Q: The target is a tetratricopeptide repeat protein from Pasteurellaceae, possibly just one domain of it: MLELLFLLLPIAAAYGWYMGHRSAKKDQDDISNKLSRDYVAGVNFLLSNQTDKAVDLFLDMLQKQEVENEIESNSQFEAELTLGNLFRSRGEVDRALRIHQALDRSPHYSFEQKLLAKQQLAKDFMTIGFYDRAENLYIMLVDEPDFAENALQQLLVIYQKRKNGRMQLI

The starting binder is a nanobody, numbered sequentially along its chain: EVKLVESGGGLVQPGGSLRLSCAASGSISSFALMGWYRQTPGKQRDLVADIRFYGFAHYGDSVKGRFTISRDNTKNTVYLQMNSLKPEDTAVYYCYGLLLFSDDYWGQGTQVTVSS

In silico complex, binder last:
Amino acid sequence: MLELLFLLLPIAAAYGWYMGHRSAKKDQDDISNKLSRDYVAGVNFLLSNQTDKAVDLFLDMLQKQEVENEIESNSQFEAELTLGNLFRSRGEVDRALRIHQALDRSPHYSFEQKLLAKQQLAKDFMTIGFYDRAENLYIMLVDEPDFAENALQQLLVIYQKRKNGRMQLI
Amino acid sequence: EVKLVESGGGLVQPGGSLRLSCAASGSISSFALMGWYRQTPGKQRDLVADIRFYGFAHYGDSVKGRFTISRDNTKNTVYLQMNSLKPEDTAVYYCYGLLLFSDDYWGQGTQVTVSS
Repeated sequence: MLELLFLLLPIAAAYGWYMGHRSAKKDQDDISNKLSRDYVAGVNFLLSNQTDKAVDLFLDMLQKQEVENEIESNSQFEAELTLGNLFRSRGEVDRALRIHQALDRSPHYSFEQKLLAKQQLAKDFMTIGFYDRAENLYIMLVDEPDFAENALQQLLVIYQKRKNGRMQLI
Repeated sequence: EVKLVESGGGLVQPGGSLRLSCAASGSISSFALMGWYRQTPGKQRDLVADIRFYGFAHYGDSVKGRFTISRDNTKNTVYLQMNSLKPEDTAVYYCYGLLLFSDDYWGQGTQVTVSS
């Protein structure tokens, strides 16, 4: 339960920040079309602790496959990324890995989108204890300004876990 | 060892249709995505379409609206339905599979030729 709230906080903060900007610019508002109504509805289900409804909505949204413009493409990326995060939080890490790896490796997405996917993929590896794979991803992320602080913190966590594991075995 | 085997290529007139199949020797449920790339001589492989394990698909801009990718988990097979074919669709089409932990698998390729 508490871990689910921590996974929702970045999403809710980004949504609140985005919606705050949209409301402030209502009369000139191109930003209102950055995310689809279906994605926003999915986030609202998460905020009301209806995770199963959010998962169902994101899957339905993605299975329609009606990508007509940048708004829908960005919303589908965010929905897929969020779906992976939800699977991880529910213990379905194999599904999370498949989603986040596909996002990272797809030529369809921007460099910045792939960095977001790579960060979540690294977190998936952390969750299942695959620290060597997580480390490799965080080393790549440390070179990117917007991702460096989190990557360094996670690398420190990895190194501490290795140190403690070595001391316990000795 | 996973092997990917394409079938369904051939010669077709402009405006015609073909259906490509890609059968996997292992379970496709382990793949993060499967899809199709195509290559003309002297060029790099370009994404045609890919599909996620839960059915979400992406298409290259030049084939969007004309091609449809689908998967059948019970047959371990991914399909590419190609409609309204144009001469510029002429290429070798490769099945692609991305397994967990960054393993890439490629089929041998099947020729598609769109010509009068």

All structures and outcomes here are computed rather than measured, with each effect judged by comparing the scores of predicted interfaces.

What does H58N+F101L do in the first round? In CDR2, H58 packs against target H108 and Y109 and hydrogen-bonds to Y109. In CDR3, F101 lies against target F125, F130 and R133, with backbone hydrogen bonds to Q101 and R133.

A: The pair is inferior by the score. N58 only grazes target Q76 and H108, while L101 keeps the packing but loses the bond to Q101. Binder Y54 also loses its backbone bond to target Q63. The missing bonds may explain the decline, though neither replacement is tested alone.

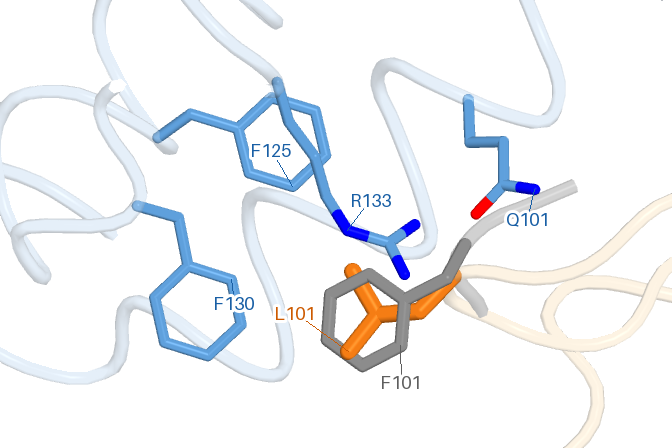
F101L beside target Q101, F125, F130 and R133, with the old side chain gray, the new one orange and the target's residues blue. These views use one predicted model apiece and draw its polar contacts as dashes; the description keeps to bonds found in a majority of the models.

Q: What about H58N+L99I? L99, in CDR3, makes a backbone hydrogen bond to target Q101.

A: This is predicted to be harmful. N58 again makes scant contact, and I99 hardly reaches Q101. Binder Y54 loses its bond to target Q63, and binder F56 leaves target E80. Both loops seem to loosen in this setting.

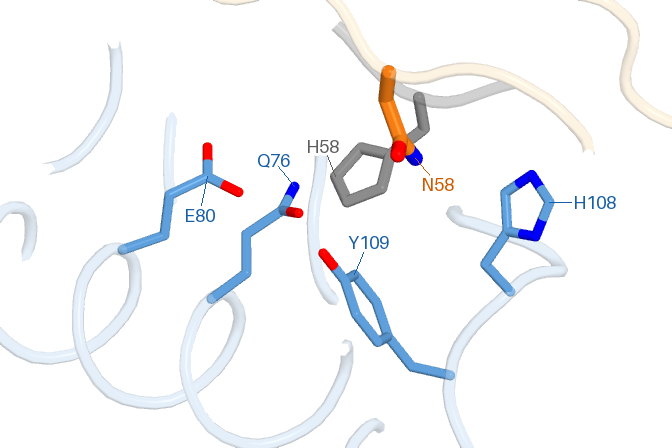
H58N near target Q76, E80, H108 and Y109.

Q: Next is D50K+L98V. D50 in CDR2 just brushes target S106, and L98 in CDR3 packs against target Q101 and R105.

A: The variant is far inferior by the score, and no reliable binding arrangement emerges. Valine's shorter reach or the charge reversal near target R105 could be responsible, but there are no contacts to check.

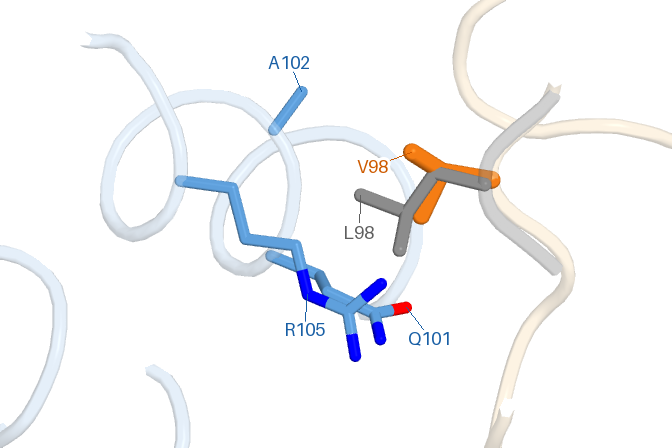
L98V with target Q101, A102 and R105.

Q: How does R52K+L100I fare? R52 in CDR2 forms a salt bridge with target E80 and packs against E80 and A102. L100 in CDR3 rests on target L97 and R98.

A: Conservative as they are, the replacements are predicted to be harmful together. K52 keeps the salt bridge and the A102 contact, and I100 keeps its packing and adds a backbone bond to target Q101. Binder F56 loses target L62, but the contacts offer no clear explanation.

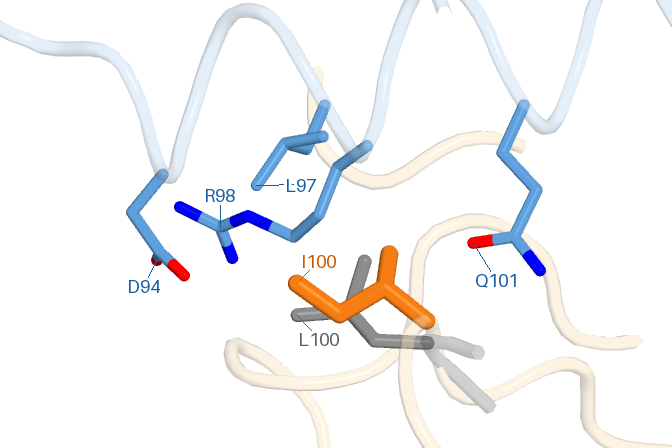
L100I among target D94, L97, R98 and Q101.

Q: And D50A+Y96Q? D50 only skims target S106, as Y96 in CDR3 does target R105.

A: The result is inferior by the score. Neither new residue holds a steady contact, binder L33 leaves target A102, and binder H58 loses its bond to target Y109. Residues at the margin may help position their neighbors.

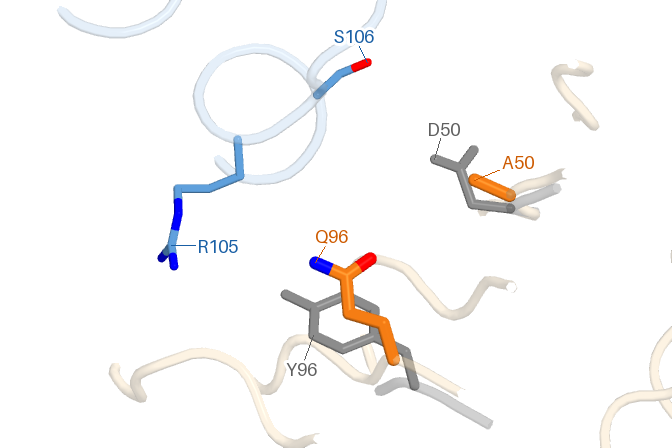
D50A and Y96Q near target R105 and S106.

Q: What happens with S29L+L100R? S29 in CDR1 bonds through its backbone to target R98, and L100 lies on target L97 and R98.

A: The prediction is that they are harmful. L29 preserves the backbone bond. R100 forms a salt bridge with target D94 but gives up L97 and R98, so the charge pair perhaps fails to repay the lost nonpolar packing.

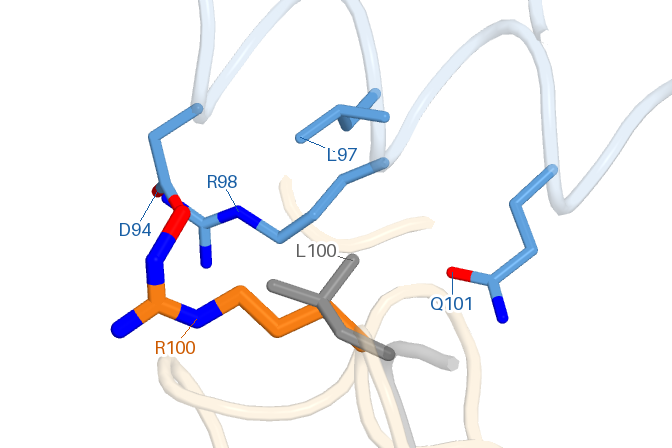
L100R with target D94, L97, R98 and Q101.

Q: Then comes G55Y+Y96F. G55 in CDR2 has a backbone bond to target Q65, and Y96 is at the fringe of target R105.

A: This pair is predicted to be very harmful, leaving the binder without a dependable placement. Glycine permits backbone angles that tyrosine resists, so CDR2 may be distorted, although Y96F could contribute.

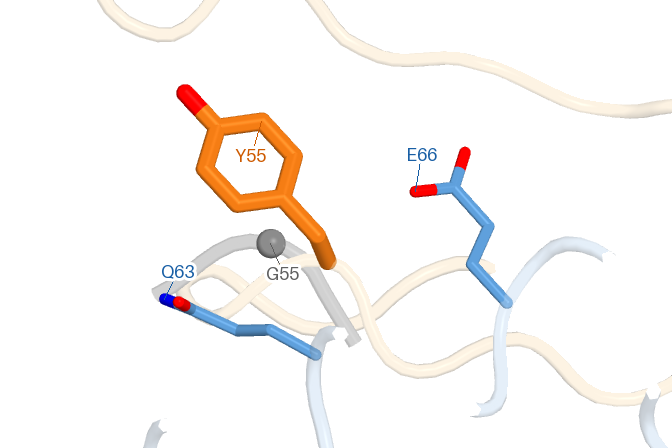
G55Y near target Q63 and E66.

Q: What of L100F+S102D? L100 packs on target L97 and R98, while S102 in CDR3 lightly touches target Q101 and R105.

A: They are predicted to be harmless, with about the same score, and are not carried forward. F100 keeps R98 and trades L97 for target D94. D102 hydrogen-bonds to Q101 and forms a salt bridge with R105. Gains and losses may cancel.

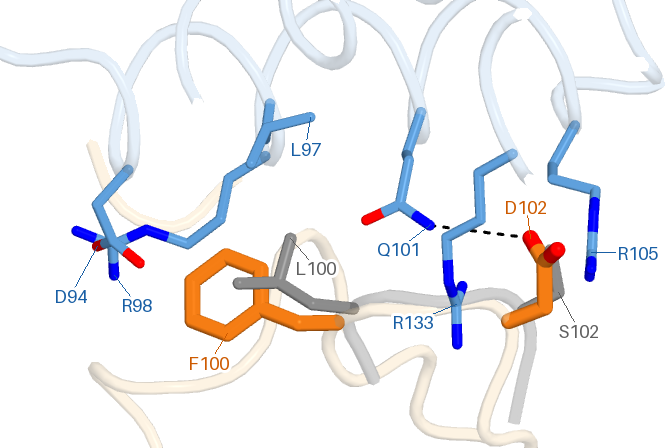
L100F and S102D with target D94, L97, R98, Q101, R105 and R133.

Q: How about A32S+Y54V? A32 in CDR1 touches target R98. Y54 in CDR2 packs against target L59, L62, E80 and I99, with a hydrogen bond to E80 and a backbone bond to Q63.

A: The score is essentially unchanged, so the running best stands. V54 retains only L59. S32 keeps R98 and adds a hydrogen bond to target Q101, which binder L100 now also touches. Either these gains compensate, or the tyrosine matters less than its contacts suggest.

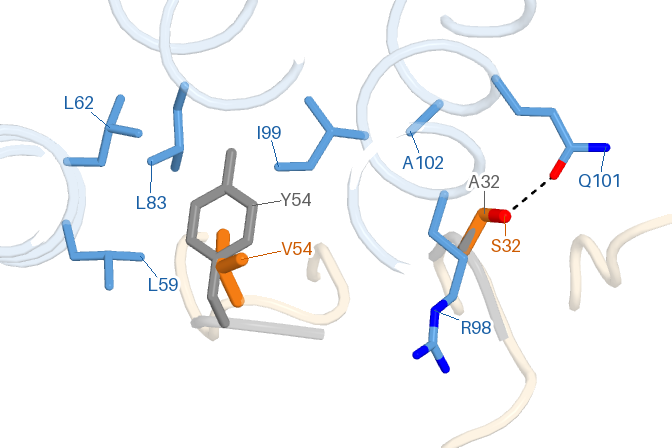
Y54V and A32S with target L59, L62, L83, R98, I99, Q101 and A102.

Q: What does F56I+L99F do? F56 in CDR2 lies against target L62, Q76 and E80, and L99 has its backbone bond to target Q101.

A: It is inferior by the score. F99 keeps that bond, but I56 reaches only L62. Binder H58 gains a bond to target Q76, while binder F53 loses target R95. Isoleucine probably covers this surface less well than a flat ring.

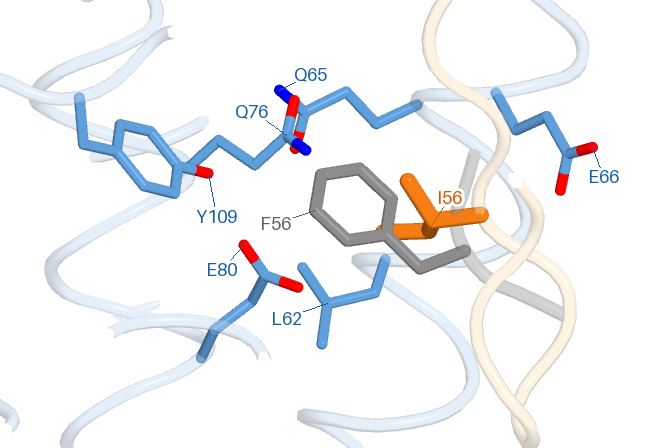
F56I near target L62, Q65, E66, Q76, E80 and Y109.

Q: And A32Y+R52L? A32 sits against target R98, and R52 pairs with target E80 and touches A102.

A: These are predicted to be strongly harmful, and no trustworthy complex forms. Tyrosine may be too bulky for alanine's space, and leucine offers E80 no polar partner. Either could suffice.

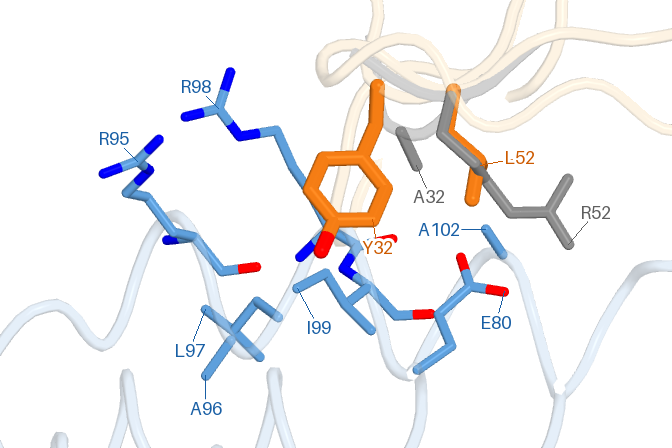
R52L and A32Y laid onto the earlier design's pose, near target E80, R95, L97, R98, I99 and A102.

Q: What follows from F56W+D104H? F56 covers target L62, Q76 and E80, and D104 in CDR3 makes a salt bridge with target R105.

A: By the score it is greatly inferior, and the binder's position is uncertain. Histidine removes the negative charge facing R105, and tryptophan may crowd its site. The two effects cannot be separated.

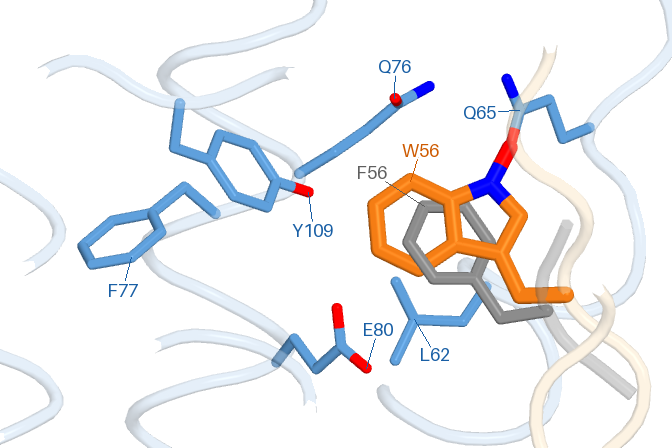
F56W among target L62, Q65, Q76, F77, E80 and Y109.

Q: What about A32S+F101N? A32 touches target R98, while F101 packs on target F125, F130 and R133 and bonds through its backbone to Q101 and R133.

A: The pair is predicted to be harmless but brings no gain, and is not kept. N101 retains just the backbone bond to R133, and S32 again bonds to target Q101. The aromatic ring appears dispensable, at least with serine at 32.

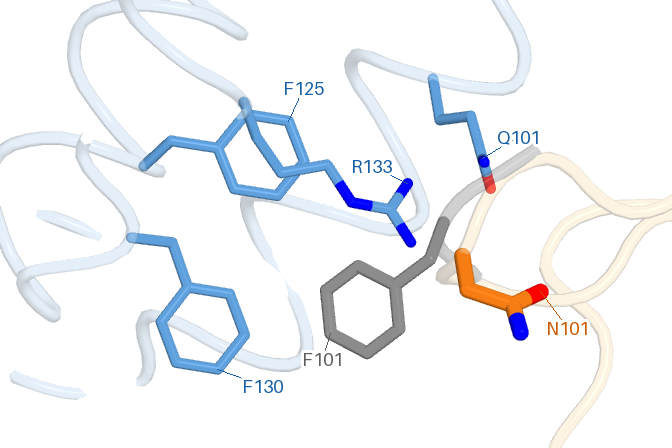
F101N with target Q101, F125, F130 and R133.

Q: How does R52N+H58N turn out? R52 has the salt bridge to target E80 and packs on A102, and H58 engages target H108 and Y109.

A: It is superior by the score and becomes the running best. N52 hydrogen-bonds to E80, and N58 now packs on H108 and bonds to Y109. Binder S30 takes over from S29 in bonding to target R98. Binder L33 gains target S106 and binder Y37 gains P107, while binder F53 loses R95 and I99. Since H58N fared poorly in pairs that kept R52, the shorter residue at 52 may let CDR2 settle differently.

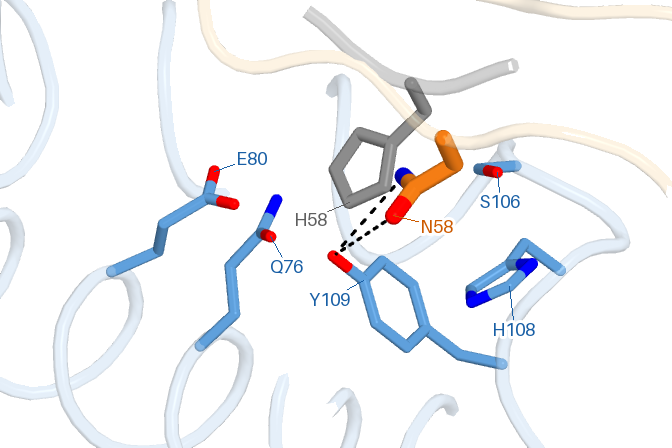
H58N near target Q76, E80, S106, H108 and Y109.

Q: On that design, what does D50L+F101L do? D50 now hydrogen-bonds to target S106. F101 packs on target L97, F125, F130 and R133, with backbone bonds to Q101 and R133.

A: The replacements are predicted to be helpful and join the running best. L50 packs against target S106 and P107, and L101 keeps L97, F125 and both backbone bonds. Binder Y54 bonds to target Q63 and binder F56 gains L59, though binder A32 leaves R98 and binder L47 leaves P107. Leucine at 50 plausibly suits the nonpolar proline ring while filling space that alanine could not, but the credit belongs to the pair.

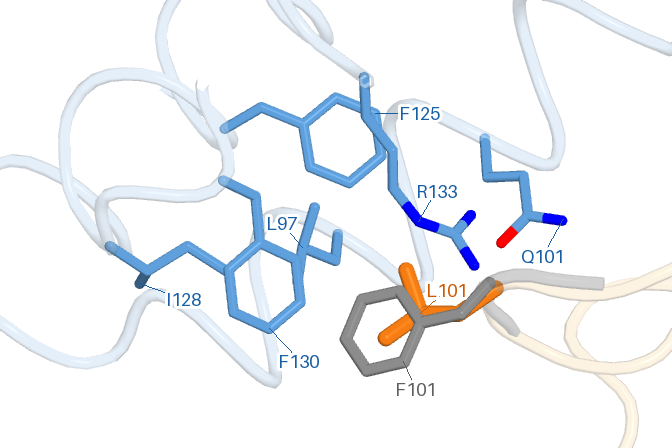
F101L with target L97, Q101, F125, I128, F130 and R133.

Q: And L50R+L101I? L50 rests on target S106 and P107, and L101 on target L97 and F125, with its backbone bonded to Q101 and R133.

A: This is far inferior by the score. R50 forms a salt bridge with target E80 and bonds to S106 and Y109, but loses P107, and binder L33 loses S106. I101 keeps the old contacts and adds packing on target F130 and R133. Such rich contacts do not explain the drop, though the earlier result with lysine suggests that position 50 tolerates positive charge badly.

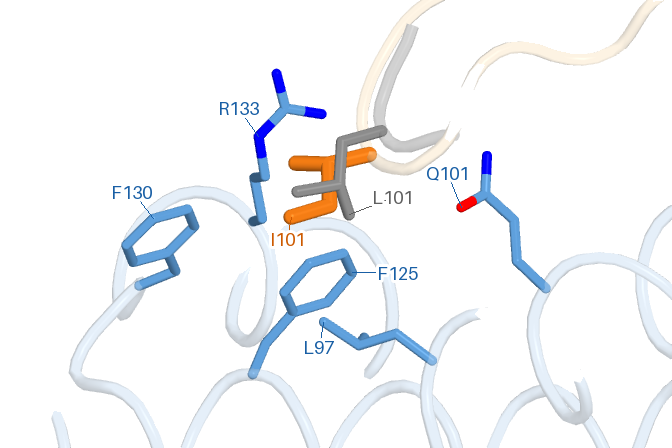
L101I among target L97, Q101, F125, F130 and R133.

Q: Which design is best overall?

A: The one carrying D50L+R52N+H58N+F101L, which is far superior to the start by the score and has a confidently predicted interface: EVKLVESGGGLVQPGGSLRLSCAASGSISSFALMGWYRQTPGKQRDLVALINFYGFANYGDSVKGRFTISRDNTKNTVYLQMNSLKPEDTAVYYCYGLLLLSDDYWGQGTQVTVSS

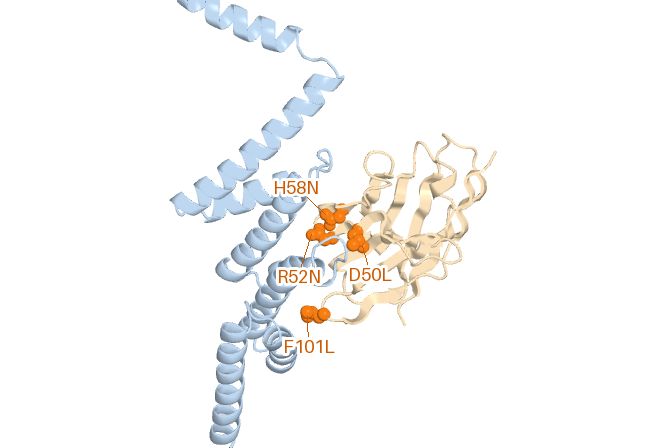
The whole final complex, with the target pale blue, the binder pale orange and the side chains that differ from the start as orange spheres.

Q: What does this target want from a binder?

A: In CDR2, the predictions favor leucine at 50 against target S106 and P107, and small polar asparagines at 52 and 58 bonding to target E80 and Y109. They favor keeping the flexible G55, and F56 across target L59, L62, Q63, E80 and L83. In CDR3, they favor nonpolar L98 and L100 along target L97, R98, Q101 and R105, backbone bonds from 99 and 101 to target Q101 and R133, and acidic D104 facing target R105. Binder positions 54 and 101 seem more forgiving about side chains.

They argue against positive charge at binder position 50, bulky rings at 32 or 55, leucine at 52, tryptophan at 56, shortening L98 and removing the charge at 104. Each warning comes from paired replacements, so each is an inference. Extra salt bridges alone do not assure better predicted binding, and a replacement that disappoints with one partner can be favored with another.